Student: What surface does this minibinder cover on its target, the nattectin-like galactose-specific lectin from Epinephelini?

The target is: MEEVCEHYPKRSCGRGWEQLDENRCMRIFWAKRNIVGAQKYCGMFGGTLVSLHNSAQMQRVTCLVWRRKFSDSKIWIGTALSDRERQYHNIDGTAVDYTNWYPGLRYSRSKACVESNYKVWGRWHNTDCSEVKHFVCTKALRP

The starting binder is: DISAEDLEEMMDRLLKIIEFLLKKAKDDEDLQRGLRNQKRFTESSKKSKKNSKKTQKAIASALENFKDVAKDYLLED

Structure prediction before any mutation:
Amino acid sequence: MEEVCEHYPKRSCGRGWEQLDENRCMRIFWAKRNIVGAQKYCGMFGGTLVSLHNSAQMQRVTCLVWRRKFSDSKIWIGTALSDRERQYHNIDGTAVDYTNWYPGLRYSRSKACVESNYKVWGRWHNTDCSEVKHFVCTKALRP
Amino acid sequence: DISAEDLEEMMDRLLKIIEFLLKKAKDDEDLQRGLRNQKRFTESSKKSKKNSKKTQKAIASALENFKDVAKDYLLED
């Protein structure tokens, strides 16, 4: 991870925030929440739980988490299973055009929420939405 | 259920945390907007003296969240 994250240096996006891409800042917090609480927490900053659209974004989020050295590196991301369509959606309304599932994904309505860093850095796993863990918020990069 | 006196103490504490963050996070426009919105709600709730379960939950949630935000700013050196 150290050698990999040298290629993804921190780029400041205002105090406490790092740049994720051309349009978004990202941040991880000491606070832990379930998925509903995490999304509400992000909303305090005008933001939302992170959506991921390519491997570079996934790696930048992974390095953000790695640099914090938390005792538990699993995090909420802003992707969840839709109750009615049996299809994953991004909470921010963007298309799910990238995934990075840990092998052996099994669909389950009781495990509708998605964590990253499951067993392997950057790998996703569906899990119970009531679990309490760290999370990554994004907000719009503003002039 | 909490007493009206306890709820008012929570609101006073929340307002103090909001004022701290308004000064500490001057450069975060999005957080500033969230802080101002919460301040208006909290002050209005104090004036109305309403002690509904909905108000209690909203104030308790905000207090917990903004305490954690304040902790992040204090731990960031």
């Amino acid at each position: 991870m150290e050698e990999v994250c040298e290629h993804y240096p921190k780029r400041s996006c205002g105090r406490g925030w790092e740049q994720l891409d051309e349009n978004r800042c990202m941040r991880i917090f000491w606070a832990k929440r379930n998925i509903v609480g995490a999304q509400k927490y992000c909303g305090m900053f005008g933001g939302t739980l992170v959506s991921l659209h390519n491997s570079a974004q996934m790696q930048r989020v992974t390095c953000l988490v790695w640099r914090r050295k938390f005792s538990d590196s699993k995090i909420w991301i802003g992707t969840a299973l839709s109750d009615r369509e049996r299809q994953y959606h991004n909470i921010d309304g963007t298309a799910v055009d990238y995934t990075n599932w840990y092998p052996g994904l099994r669909y389950s309505r009781s495990k509708a929420c998605v964590e990253s860093n499951y067993k392997v850095w950057g790998r996703w796993h569906n899990t119970d939405c009531s679990e309490v863990k760290h999370f990554v918020c994004t907000k719009a990069l503003r002039p | 259920d909490i007493s009206a006196e306890d709820l008012e103490e929570m609101m006073d504490r929340l307002l103090k945390i909001i004022e701290f963050l308004l000064k500490k996070a001057k450069d975060d426009e999005d957080l500033q907007r969230g802080l101002r919105n919460q301040k208006r709600f909290t002050e209005s709730s104090k004036k109305s003296k309403k002690n509904s379960k909905k108000t209690q939950k909203a104030i308790a949630s905000a207090l917990e969240n903004f305490k954690d935000v304040a902790k992040d700013y204090l731990l960031e050196d």

Tutor: It covers an aromatic-rich patch, the target's Phe29, Trp30, Tyr41, Met44 and Phe45, bordered by arginines and lysines. Structures and outcomes alike are computed from modelled interfaces, not measured. Each candidate mutates the template, the best binder so far.

Student: How do Asp27 to Glu and Asp68 to Glu alter recognition of the target?

Tutor: Predicted recognition worsens. Loop residue Asp27 grazes target Arg15, while Asp68, on helix 3, meets target Ala31 and Tyr41 and forms a salt bridge with target Arg33. The candidate cannot be placed reliably, so poorly fitting longer acids are only a guess.

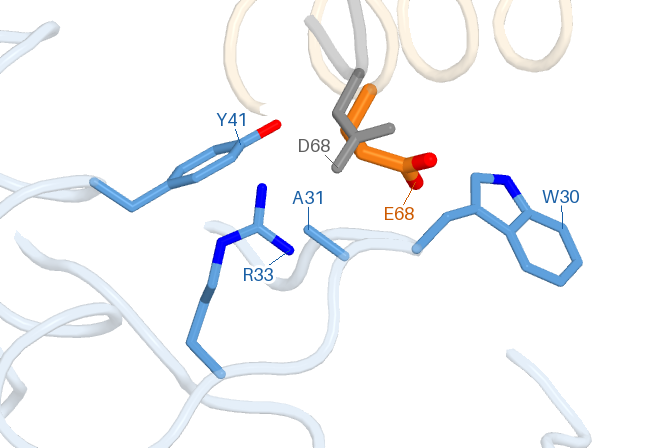
Asp68 to Glu, old side chain gray and new orange, with target Arg33 and Tyr41 in blue. Only one of the repeated predictions is pictured each time, with dashes for its possible hydrogen bonds; the text goes by what most predictions agree on, which may be fewer bonds.

Student: Should Asp28 to Trp with Asp72 to Phe bind worse than the template?

Tutor: Yes, it is predicted to. Loop residue Asp28 hydrogen-bonds to target Trp17 and pairs with target Lys139; Asp72, on helix 3, rests against target Phe29 and Trp30. Where the new rings sit is uncertain.

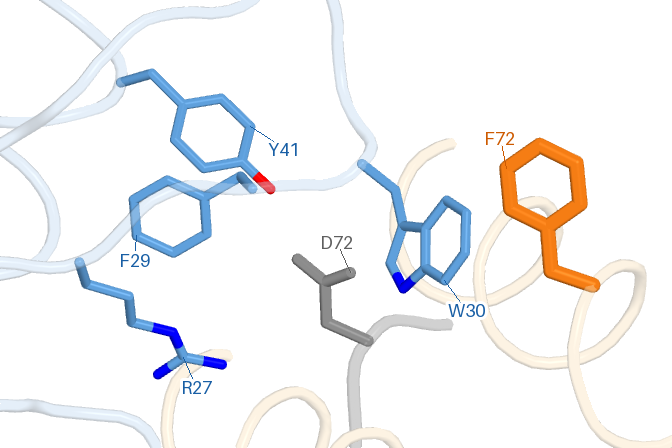
Asp72 to Phe, overlaid on the template's pose, near target Phe29 and Trp30.

Student: Do Asp28 to Ile and Glu64 to Trp make it stick better?

Tutor: No, predicted binding is worse. Isoleucine cannot pair with target Lys139, and tryptophan replaces a helix 3 acid touching target Arg33. Either might matter, but no dependable pose emerges.

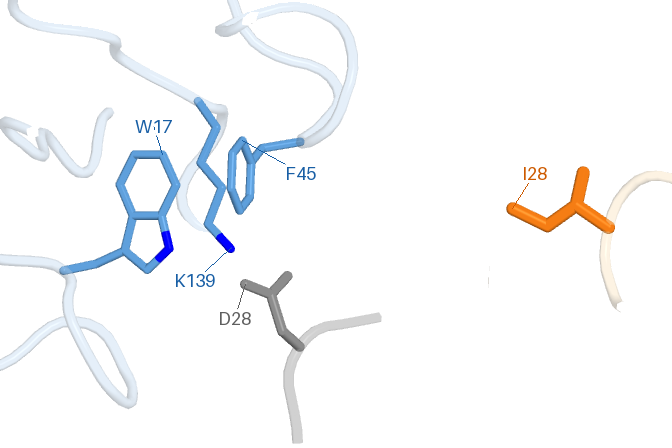
Asp28 to Ile, overlaid on the template's pose, near target Trp17 and Lys139.

Student: How do Ala62 to Leu and Asp72 to Glu affect recognition?

Tutor: Predicted recognition improves, making this the template. Glu72 keeps the contacts with target Phe29 and Trp30 and adds hydrogen bonds to the target backbone at Trp30 and Ala31, plausibly through longer reach. Leu62, on helix 3, has no lasting target contact but may contribute. Binder Asp30 leaves target Phe45.

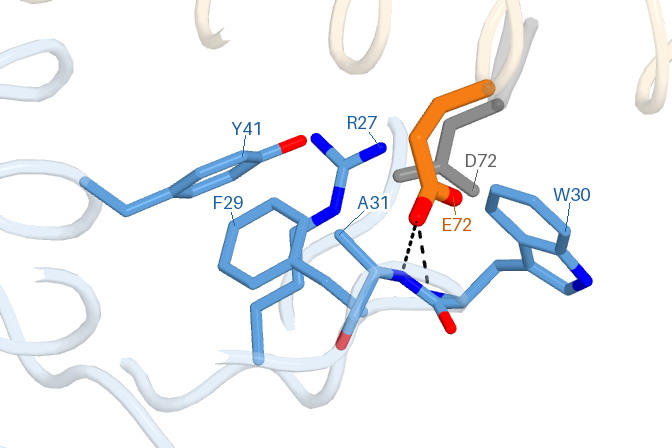
Asp72 to Glu beside target Phe29, Trp30 and Ala31.

Student: Should Ser61 to Asp with Asn65 to Arg bind worse?

Tutor: Yes, far worse in the prediction. On helix 3, Ser61 brushes target Lys40, and Asn65 hydrogen-bonds to target Arg33 while touching target Tyr41 and Met44. The new pose is unresolved, but those basic neighbours may repel arginine.

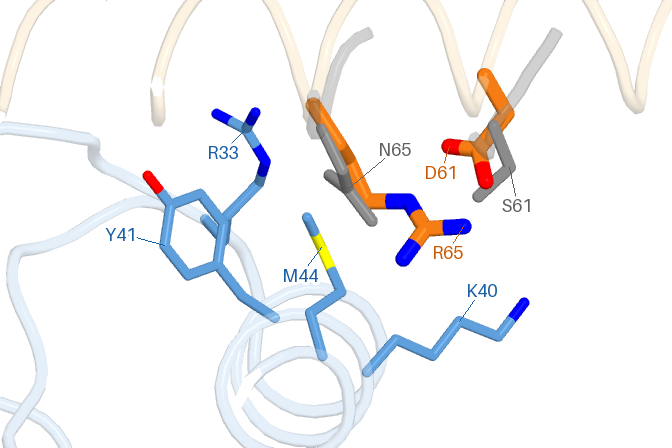
Asn65 to Arg and Ser61 to Asp near target Arg33 and Lys40.

Student: Do Glu64 to Lys and Asn65 to Asp make it stick better?

Tutor: Yes, predicted binding improves, and both carry forward. Asp65 replaces a hydrogen bond with salt bridges to target Arg33 and Lys40. That probably outweighs putting Lys64's positive charge beside the same arginine.

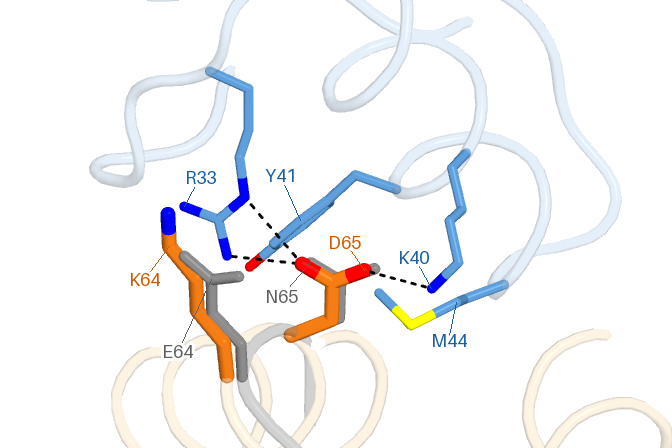
Asn65 to Asp and Glu64 to Lys near target Arg33 and Lys40.

Student: How does Asp28 to Arg alter recognition?

Tutor: Predicted recognition worsens sharply. The acid paired with target Lys139 becomes positive, suggesting repulsion, though there is no reliable pose to show it.

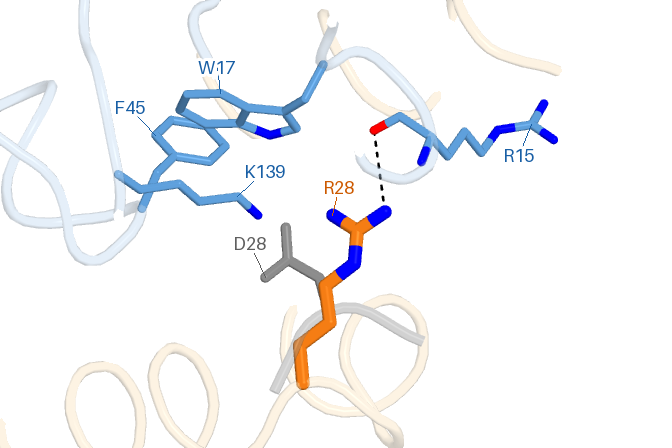
Asp28 to Arg near target Arg15, Trp17 and Lys139.

Student: Should Val69 to Ile bind worse?

Tutor: No, it is expected to bind better and becomes the template. On helix 3, valine touches target Tyr41 and Phe45; isoleucine also reaches target Met44, which binder Asp65 releases. The extra carbon seems to fill this hydrophobic patch better.

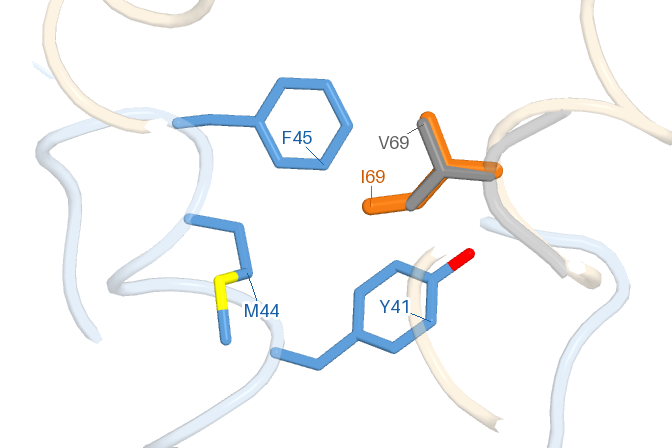
Val69 to Ile beside target Tyr41, Met44 and Phe45.

Student: Does Glu29 to Asp make it stick better?

Tutor: No, predicted binding stays roughly where it is, so the template stands. Neither acid holds a target contact from this helix 2 position.

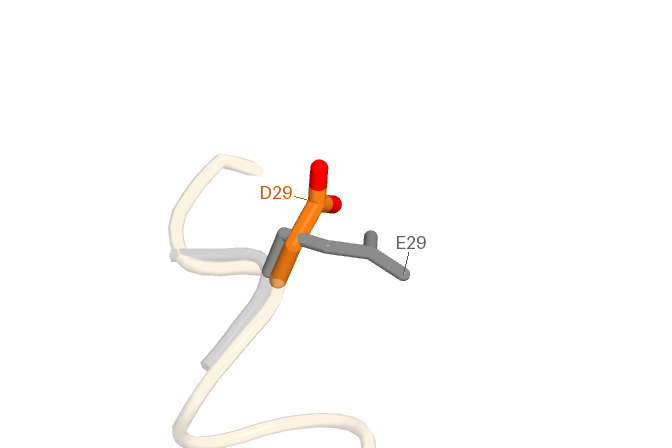
Glu29 to Asp, with no target residue close enough to draw.

Student: How does Asp68 to Tyr change recognition?

Tutor: Modelled recognition becomes much worse. Tyrosine cannot keep the salt bridge to target Arg33 and might crowd target Ala31 and Tyr41, although its placement is uncertain.

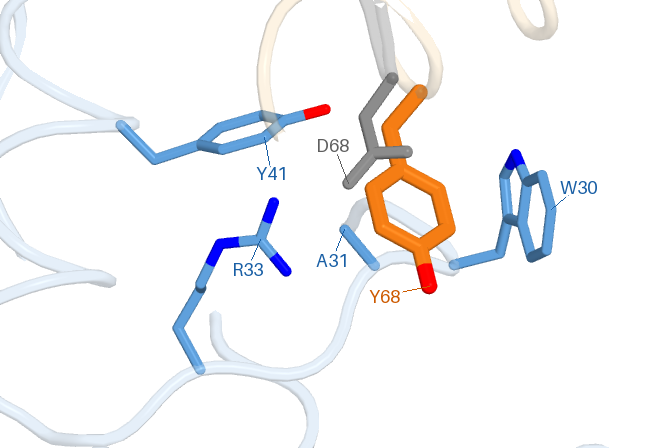
Asp68 to Tyr near target Ala31, Arg33 and Tyr41.

Student: Should Gly34 to Met bind worse?

Tutor: No, it is predicted to bind about the same, and glycine stays. On helix 2, methionine lies against target Met44, which glycine only skims, and binder Asp30 and Asp65 gain contacts too. The added packing brings no clear benefit.

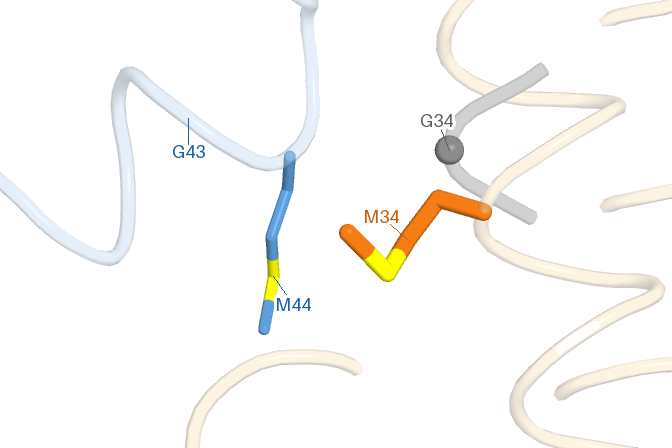
Gly34 to Met beside target Gly43 and Met44.

Student: Do Asp28 to Met and Glu72 to Trp make it stick better?

Tutor: No, predicted binding is far worse. They remove the acids that engage target Lys139 and the backbone of target Trp30. Either loss could matter, and no trustworthy pose emerges.

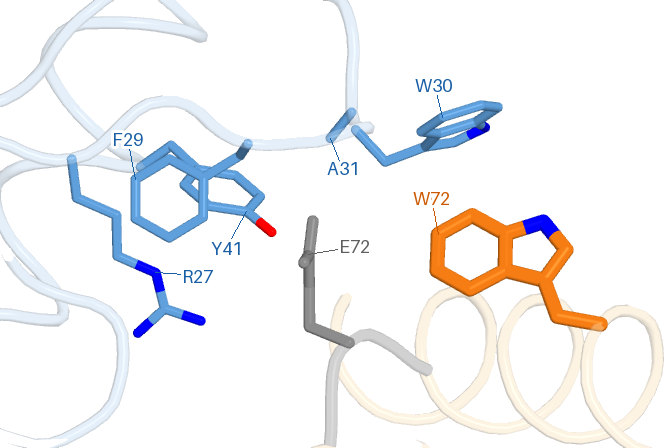
Glu72 to Trp, overlaid on the template's pose, near target Phe29 and Trp30.

Student: How do Ile69 to Leu and Tyr73 to Arg alter recognition?

Tutor: Predicted recognition worsens. Leu69 still touches target Phe45 but trades packing against target Tyr41 and Met44 for a backbone hydrogen bond to that tyrosine. Further along helix 3, Arg73 brings positive charge near target Arg15 and Arg27, which Tyr73 merely brushes. Shape and repulsion may both count.

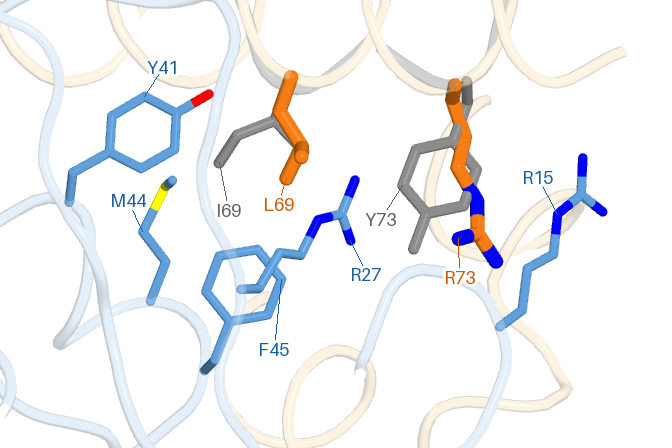
Ile69 to Leu and Tyr73 to Arg with target Arg15, Arg27, Tyr41 and Phe45.

Student: Should Met11 to Gln with Leu62 to Ala bind worse?

Tutor: Yes, weaker binding is expected. Position 11, on helix 1, has no stable target contact either way, and Ala62 loses only glancing contact with target Lys40 and Met44. Contacts explain little; the binder's own core may suffer.

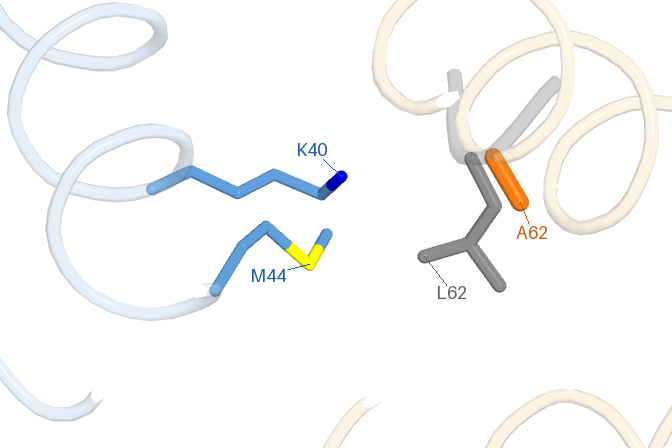
Leu62 to Ala near target Lys40 and Met44.

Student: Do Ile69 to Ala and Glu72 to Gln make it stick better?

Tutor: No, computed binding is worse. Ala69 gives up packing against target Tyr41, Met44 and Phe45, making only a backbone hydrogen bond to the tyrosine. Gln72 still bonds to the target backbone, so lost packing seems the likelier cause, though lost charge may contribute.

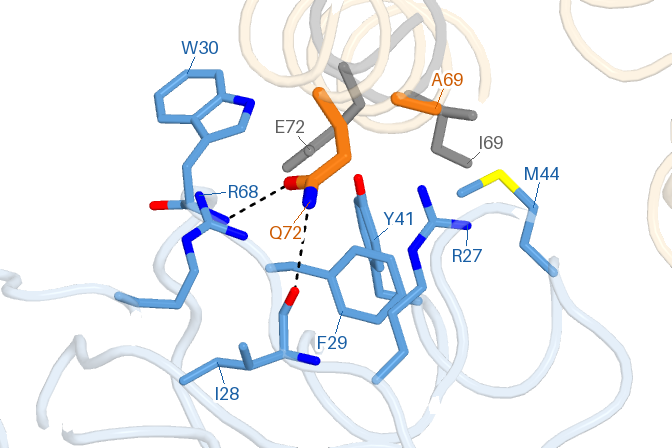
Glu72 to Gln and Ile69 to Ala with target Trp30, Tyr41 and Met44.

Student: How do Glu29 to Pro and Leu75 to Lys affect recognition?

Tutor: Predicted recognition improves, giving a new template. Neither position, on helices 2 and 3 respectively, steadily touches the target before or after, so the cause is unclear. The binder shifts: its Ser61 meets target Ala31 and Arg33, its Asp30 meets target Gly46, and its Asp28 and Asp30 release target Lys139. Binder Arg33 also moves away from target Arg142, perhaps easing repulsion.

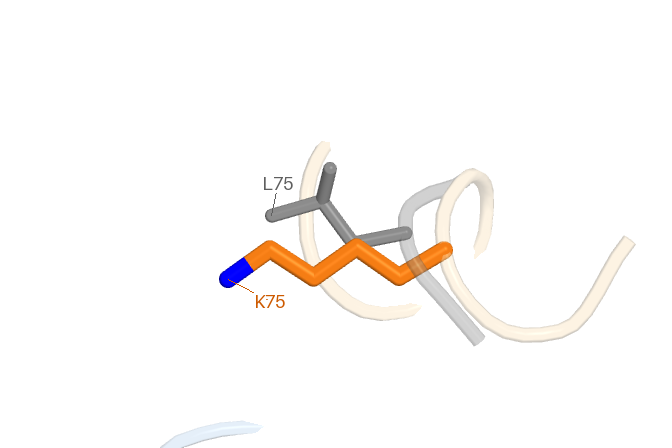
Leu75 to Lys, with the earlier binder overlaid on the candidate's pose and no target residue nearby.

Student: Should Asn37 to Arg with Asp77 to Asn bind worse?

Tutor: Yes, predicted binding falls. Arg37, on helix 2, gains only a faint contact with target Gly43, and terminal position 77 holds none either way. The pose shifts, restoring the salt bridges to target Lys139 but losing the new contacts of binder Ser61 and Asp30, which may explain the decline.

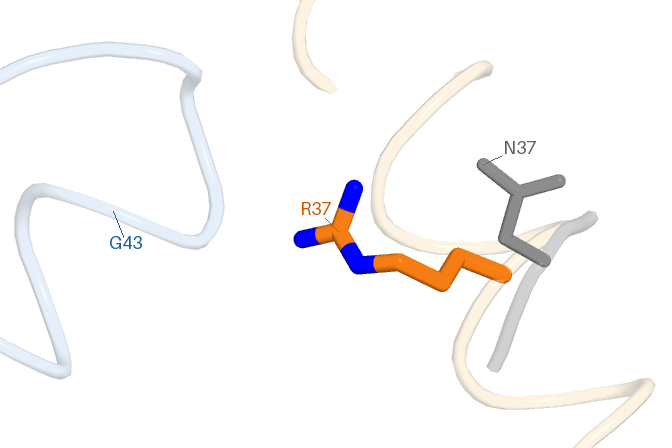
Asn37 to Arg near target Gly43, with the earlier binder overlaid on the candidate's pose.

Student: Which design is best overall?

Tutor: The template carrying Pro29, Leu62, Lys64, Asp65, Ile69, Glu72 and Lys75. It is predicted to bind far better than the start, with a confidently modelled interface.

Its sequence is: DISAEDLEEMMDRLLKIIEFLLKKAKDDPDLQRGLRNQKRFTESSKKSKKNSKKTQKAIASLLKDFKDIAKEYLKED

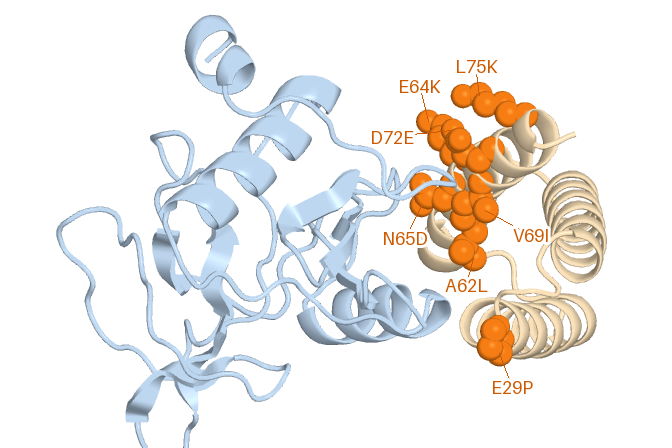
The final complex, target pale blue and binder pale orange, with mutated side chains as orange spheres.

Student: What does this target want from a binder?

Tutor: The predictions favor a hydrophobic centre edged with acids, mostly on helix 3. In the final pose, binder Leu31 and Ile69 cover target Phe45, while binder Leu62 and Phe66 cover target Tyr41 and Met44 respectively. Binder Asp65 now hydrogen-bonds to target Tyr41 and the backbone of target Trp30 and Ala31, and binder Ser61 to target Arg33. Binder Asp27, Glu72, Tyr73 and Glu76 gather around target Arg15.

They also favor keeping binder Asp28 and Asp68, though that evidence predates the pose shift. Avoid arginine at 28 and tyrosine at 68. Less certainly, since these come from paired mutations, avoid arginine at 65 or 73, aromatic rings at 72, and leucine or alanine at 69.